# Side-chain changes in a nanobody designed against Immunity protein 53

## The starting complex

The starting design was a 122-residue nanobody (VHH) directed at Immunity protein 53 from Micromonosporaceae, possibly a single domain of that protein.

Target sequence: MGWDECLTELLVQLGDHDLVAMVKMDGERERGRWTVLVSGKPLDGEFVRWDGDDLDAGLSLVLTKLQERVPGLLD

Starting nanobody sequence: QVQLVESGGGLVQPGGSLRLSCAASGFTVIFFTMGWYRQAPGKQRELVARFRPASGISYADSVKGRFTISGDNAKNTVYLQMNSLKPEDTAVYYCNAEIPDEENPDEILNYWGQGTQVTVSS

The two are predicted to dock like this:
């Protein structure tokens, strides 16, 4: 159930909710090298985006914002 | 409301085993960073094991190979399986969660359980 496949399982769950999710590492930057970007039909053309240096914290922040827009996502 | 409740501590002989539980409510454990920490008398609280959503699982060197963090998503519960216990493992063990503040999601707050005592008798 995902404790040993954390990021992969999370991305699959987002996809199962008709979301489009991207996690990017930009090795050319010195700061804010991670980007998390989520879009898709449940967001009605809007995006949730986070940039930063701590991917784990960023995922938690994105999921919190997504839960506000997509009720039941984290149930 | 976020709550963490530890259980499973006790008195055990060296070489024995215990399994600690951290029952969580108010959030889904697998989506957030979860950790086990311990604090022995006169020492600072130290990280024992951590689960991170992207980075996965890590352990303190002193427990690697002996302790295992895991979870049961249906019960929303995090576990710490402790094997080959030593007197040096004697401490109060705490469950920790890192969760964005609902009123200010850009701020991540640490939540702690009450702790559970583990005593490894000589």

Residues are numbered sequentially along each chain, not by an antibody scheme. All structures and binding outcomes were computed, and none was measured.

The nanobody lay against a helical face of the target and both chain ends. In CDR1, T28 hydrogen-bonded to the target's L74 backbone, V29 and I30 met its N-terminal loop, and F31 and F32 rested on the helices. CDR2 reached from target W3 to D56, where binder A54 and S55 formed hydrogen bonds. Framework residues N73 and V78 also met W3, while P100 of CDR3 lay on target S60, L61 and T64.

Each step mutated the best design so far, called the template. Mutations always refer to the binder.

## CDR loops on the helical face

Step 1 combined F31→E and P53→Y. F31 had packed against target L10, Q13, L63 and L74, while P53 had touched D56 and shared a backbone hydrogen bond with L7. The pair was predicted to underperform the template, and no reliable pose emerged. A charge among leucines or a bulky ring in CDR2 could each have been responsible.

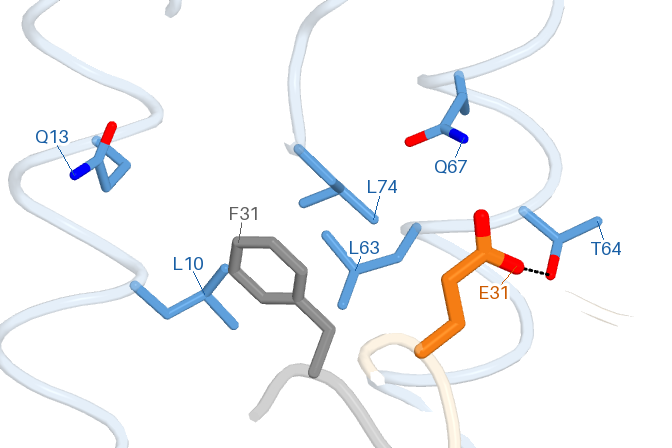
F31→E near target L10, Q13, L63 and L74, with the old side chain gray, the new one orange and target residues blue. Dashes in these pictures mark polar contacts in a single prediction; the text follows the consensus of the predictions, so the two can differ.

Step 2 paired F51→L with P105→N. F51 had rested on target W3 and C6, and P105 had grazed L61 and T64. Predicted affinity was about the same, so the template was retained. L51 kept the W3 contact and N105 lay against L61. Small gains and losses elsewhere may have offset each other.

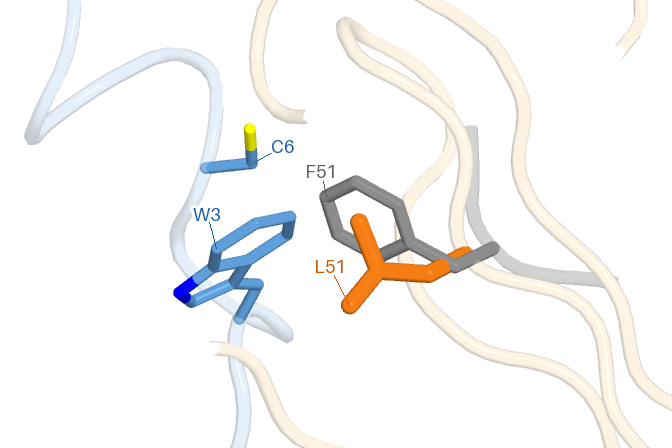
F51→L beside target W3 and C6.

Step 3 made the single mutation F31→W, enlarging the ring that sat among target L10, Q13, L63 and L74. Predicted binding worsened, and the variant could not be placed with confidence. Since tryptophan is also hydrophobic, its size or shape was the likelier problem.

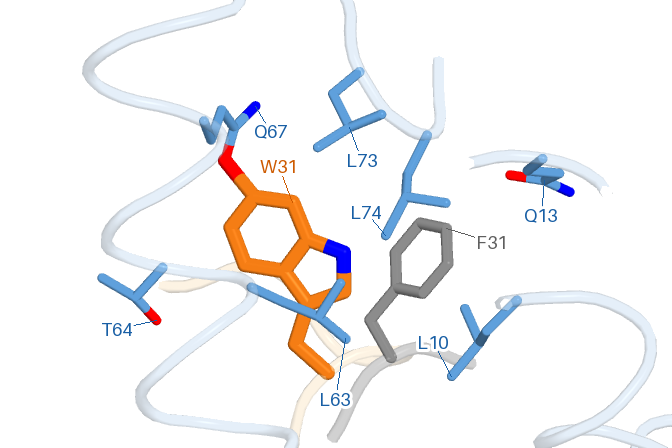
F31→W among target L10, Q13, L63, Q67 and L74.

Step 4 introduced G56→P and P100→I. Binder G56 had no stable contact, whereas P100 had lain on target S60, L61 and T64. The variant fell behind the template in the prediction and lacked a dependable pose. Adding or removing a proline alters backbone freedom, so either loop may have been distorted.

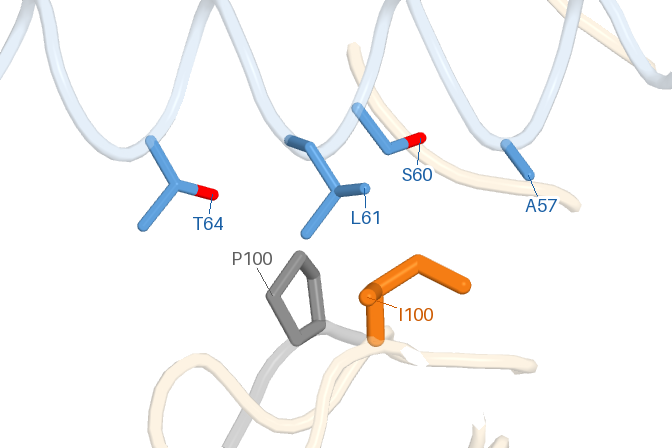
P100→I opposite target A57, S60, L61 and T64.

## Around the target's N-terminal loop

Step 5 tested F51→R alone, replacing the ring that touched target W3 and C6. Predicted affinity was far higher, and this variant became the template. R51 still packed on W3 and also hydrogen-bonded to its backbone. Arginine probably suited the site because its long stem can lie against a ring while its tip donates hydrogen bonds, here near acidic D4 and E5. Binder M34 and I57 gained contacts with the same loop, although P53 lost its bond to target L7.

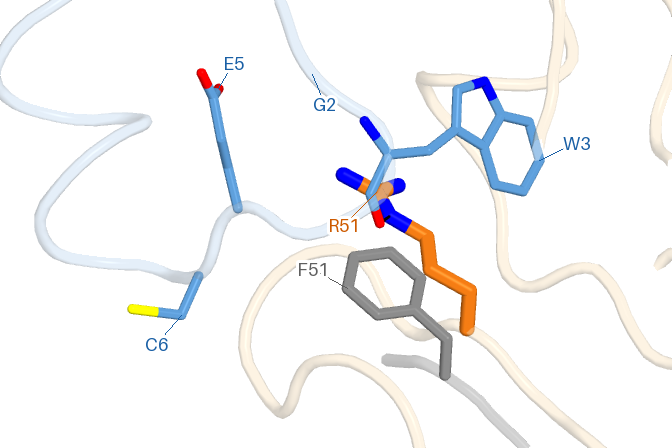
F51→R beside target G2, W3, E5 and C6.

Step 6 combined I30→Q and R51→L. I30 had packed on target M1 and W3, and R51 had held W3 by both packing and hydrogen bonding. Modelled binding weakened. Q30 found a hydrogen bond to target Q13, but L51 made no lasting contact and binder M34 also left W3. A looser hold on the N-terminal loop was a plausible cause, though neither mutation was isolated.

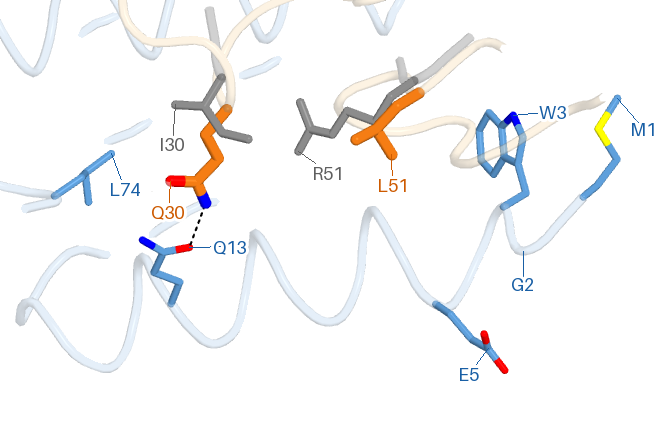
I30→Q and R51→L with target M1, W3, Q13 and L74.

Step 7 made F31→E and M34→E. In this template F31 touched target M1, L63, T64, Q67 and L74, with a backbone hydrogen bond to S60, and M34 touched W3. The pair was predicted to perform far worse than the template and gave no credible pose. Placing carboxylates against largely nonpolar surfaces of an already acidic target was probably costly.

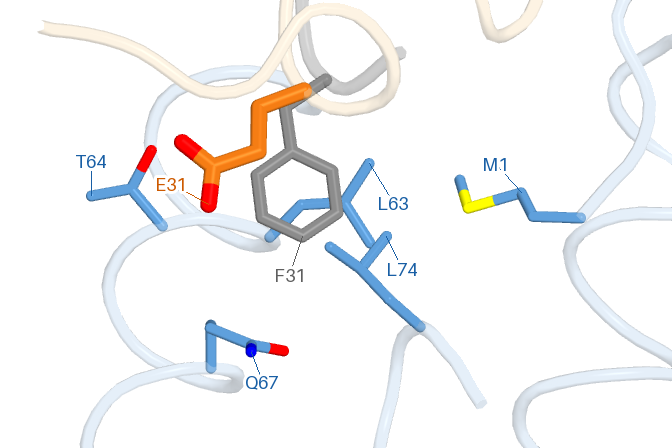
F31→E, overlaid on the earlier design's pose, with target M1, L63, T64, Q67 and L74.

## Along the helix from D56 to Q67

Step 8 paired R52→P with I108→Y. R52 had packed on target D56, and I108 had only brushed target D54 and A57. Computed affinity was essentially unchanged, and neither mutation was kept. P52 preserved the D56 contact, suggesting that a positive charge was not essential there. Y108 packed on and hydrogen-bonded to both D54 and A57, but these added contacts brought no net benefit.

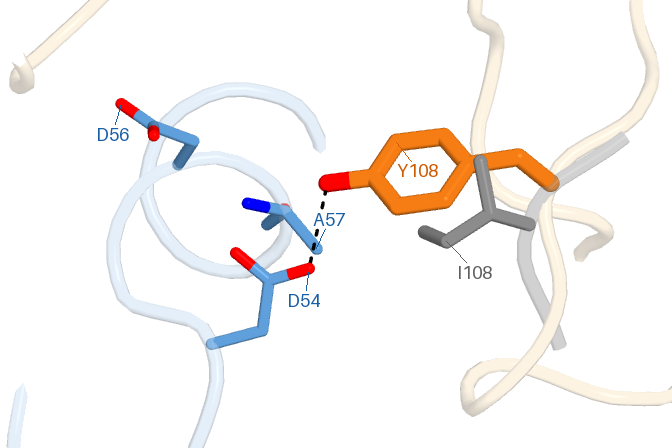
I108→Y near target D54, D56 and A57.

Step 9 made F31→Y, adding a hydroxyl to the ring that contacted target M1, L63, T64, Q67 and L74. Predicted binding held steady, and the template stayed. Y31 hydrogen-bonded to Q67 and the target's L73 backbone but no longer packed on M1 or T64. The polar gains may simply have balanced the lost packing.

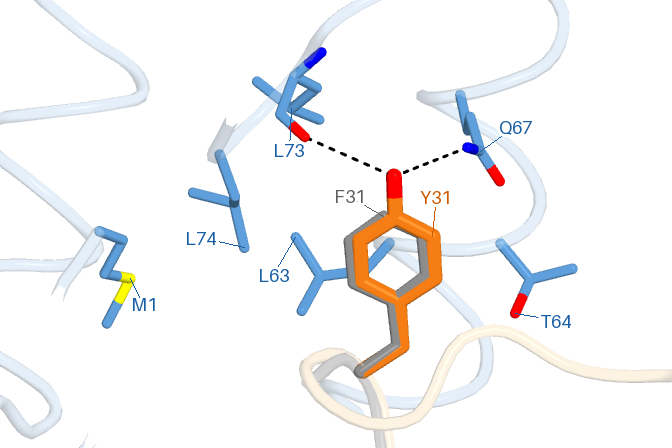
F31→Y with target M1, L63, Q67, L73 and L74.

Step 10 combined R51→H and P53→A. R51 had engaged target W3 and its backbone, and P53 had rested on D56 and L59. The variant was predicted to fall far short of the template, with no trustworthy pose. Histidine lacks arginine's reach and is mostly uncharged, while alanine frees a backbone that proline restrains, so either could have unsettled CDR2.

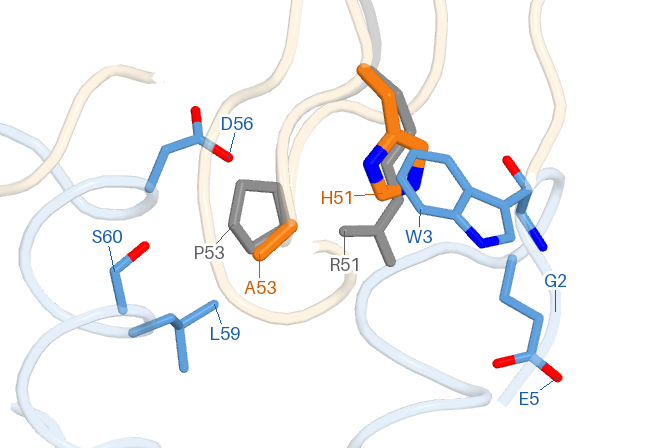
R51→H and P53→A with target W3, E5, D56 and L59.

Step 11 introduced V29→Y and F31→M. V29 had touched target W3, and F31 had spanned M1, L63, T64, Q67 and L74. Predicted affinity rose, and both mutations entered the template. M31 retained the backbone bond to S60 and all of that packing except M1, while Y29 had no consistent contact. Binder R51 gained target C6, and S55 gained W3. Flexible methionine may have fitted the site more easily than a ring, but the gain could not be assigned to either mutation.

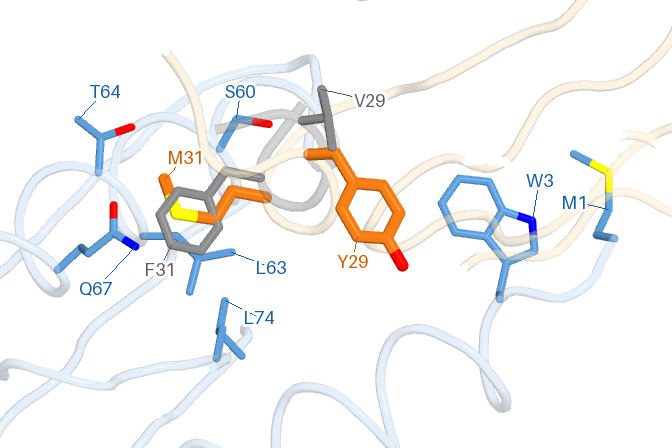
V29→Y and F31→M with target W3, S60, L63, Q67 and L74.

## CDR1 and CDR2 around L59 and S60

Step 12 paired I30→K with P53→F. I30 had by then settled on target L74, and P53 lay on D56 and L59. Modelled binding worsened sharply, and the pose shifted. K30 kept L74 and bonded to its backbone, while F53 reached M1, L10 and L63 and made a backbone bond to D56. Binder T28, R51 and S55 all lost contacts, suggesting that the large ring may have been accommodated at the expense of the surrounding fit.

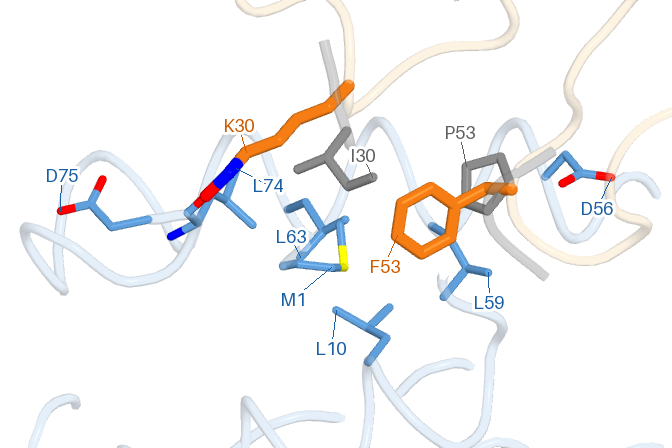
I30→K and P53→F with target M1, L10, D56, L63 and L74.

Step 13 made T28→Y and F32→Y. T28 had hydrogen-bonded to target Q67, and F32 had packed on S60. The prediction placed this pair below the template. Y28 only packed against Q67, while Y32 kept S60 and added a hydrogen bond to T64. The nanobody shifted, moving R51 from target C6 to W3. The added bulk may have forced a less favorable seating.

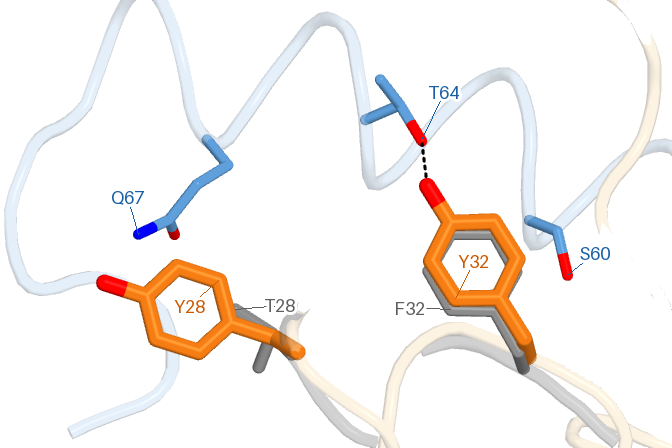
T28→Y and F32→Y with target S60, T64 and Q67.

Step 14 tested P53→I alone, at the position touching target D56 and L59. The variant's computed affinity was lower than the template's. I53 packed on M1, L59 and S60, and its backbone, now carrying the amide hydrogen that proline lacks, bonded to D56. However, the pose moved, with binder I30 leaving target L74 and S55 no longer packing on W3. That rearrangement apparently outweighed the local gains.

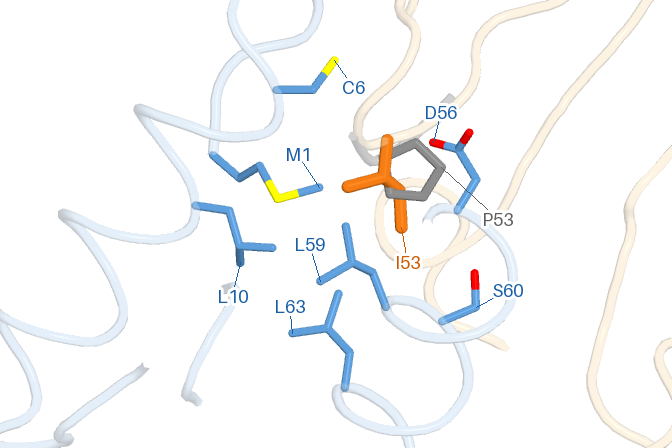
P53→I among target M1, L10, D56, L59 and S60.

Step 15 combined A54→L and S55→N. Binder A54 had touched target L55 and made a backbone bond to D56, while S55 had bonded to both D56 and W3. Predicted binding deteriorated greatly. L54 extended its packing to L7 and L59, but N55 lost the hydrogen bonds and only skimmed W3, D4 and E5. The pose shifted and CDR1 lost contacts with Q67 and L74. This tight turn probably had little room for larger residues.

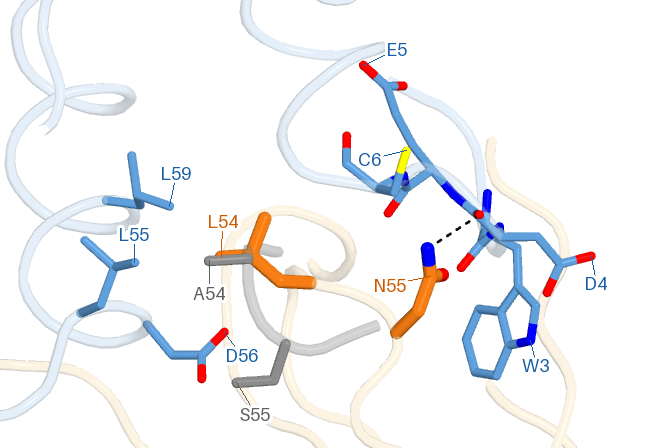
A54→L and S55→N with target W3, D4, L55, D56 and L59.

Step 16 made the single mutation F32→N, replacing the ring that lay on target S60. It was predicted to underperform the template. N32 hardly reached S60 or T64, and neighboring M31 lost its contact with T64. The ring seems to have covered the helix and supported CDR1 in a way that a short polar side chain could not.

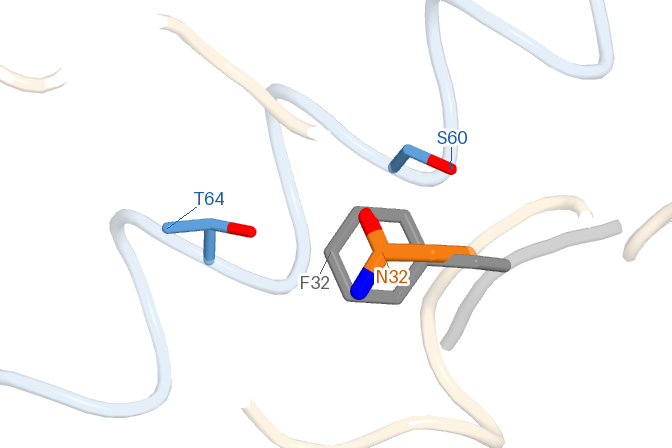
F32→N opposite target S60 and T64.

## Around the target's C-terminal loop

Step 17 paired T28→R with P53→I. T28 had hydrogen-bonded to target Q67, and P53 had touched D56 and L59. Predicted affinity was higher, and the pair was carried into the template. R28 formed a salt bridge with target D75, packed on L74 and bonded to the backbones of L73 and L74. I53 packed on L59 and S60, with a backbone bond to D56. Because P53→I alone had been unfavorable on the same template, the gain was attributable to T28→R, at least alongside I53. Its length and charge probably anchored the target's acidic tail.

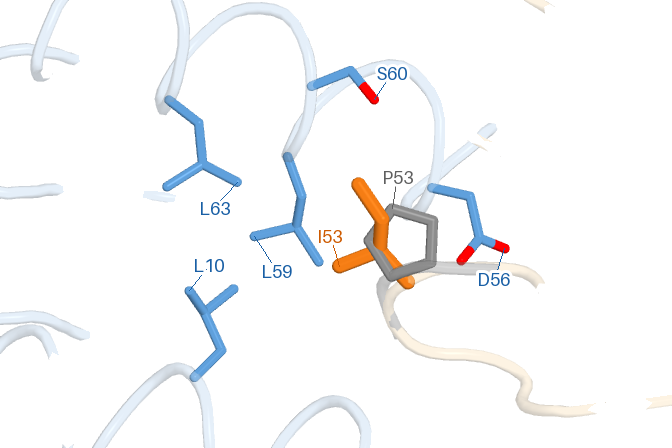
P53→I with target L10, D56, L59, S60 and L63.

Step 18 introduced R28→N and M31→D. R28 had held target L73, L74 and D75, and M31 had packed on L63, T64 and Q67. Modelled binding became much weaker. N28 bonded to Q67 instead of the tail, and D31 kept only L63 and the backbone bond to S60. Binder R52 gained a salt bridge to target D56, but S55 lost its bonds there. Both the released tail and the acid beside L63 were likely contributors.

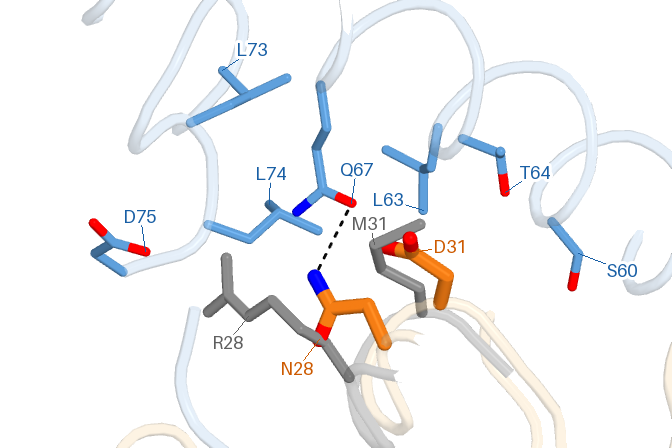
R28→N and M31→D with target L63, Q67, L73, L74 and D75.

Step 19 combined R28→Q and R52→N. R28 had engaged the target's tail from L73 to D75, and R52 had packed on D56. The variant was predicted to trail the template by a wide margin. N52 kept its contact, whereas Q28 bonded only to Q67. This pointed to loss of the tail contacts as the main cost, although removing positive charge at both positions may also have mattered.

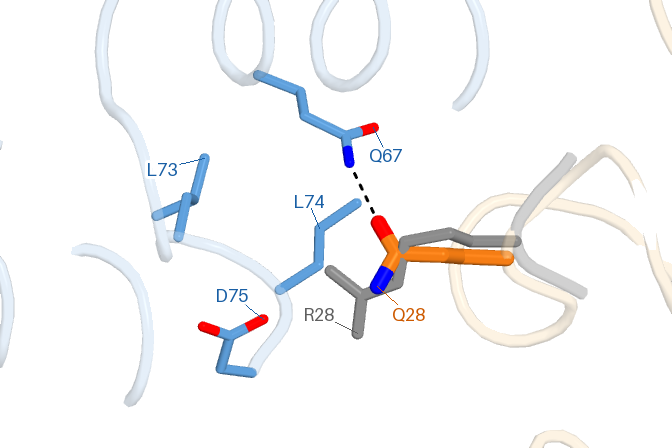
R28→Q with target Q67, L73, L74 and D75.

## The resulting interface

The best design overall came from step 17 and carried T28→R, V29→Y, F31→M, F51→R and P53→I. It had a confidently modelled interface and was predicted to bind far better than the starting nanobody.

Final nanobody sequence: QVQLVESGGGLVQPGGSLRLSCAASGFRYIMFTMGWYRQAPGKQRELVARRRIASGISYADSVKGRFTISGDNAKNTVYLQMNSLKPEDTAVYYCNAEIPDEENPDEILNYWGQGTQVTVSS

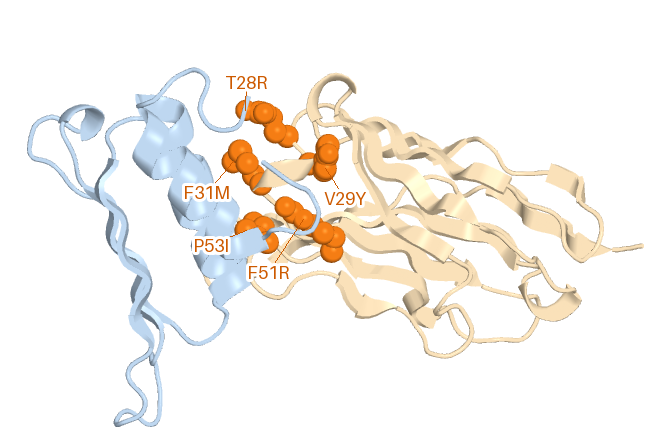
The final complex, with the target pale blue, the binder pale orange and side chains that differ from the start as orange spheres.

The predictions favored a binder that held both ends of the target chain with long, positively charged side chains. R28 met the C-terminal L73, L74 and D75, while R51 lay on W3, which Y29 also touched in the final model. Between them, binder position 31 favored an uncharged, moderately sized residue against L63, with methionine retained and phenylalanine or tyrosine tolerated. I30 against M1 and L74, F32 over S60 and P100 on the same helix supplied further packing. Small A54 and S55 preserved the hydrogen bonds to target D56, and isoleucine at 53 was favored only in company with R28.

The predictions argued against tryptophan at 31 and asparagine at 32. With less certainty, since these came in pairs, they also disfavored acids at 31 or 34, aromatic rings at 53, larger residues at 54 and 55, and replacing R28 or R51 with shorter neutral side chains. New contacts were not enough in themselves, and variants that gained them while shifting the pose were predicted to bind less well.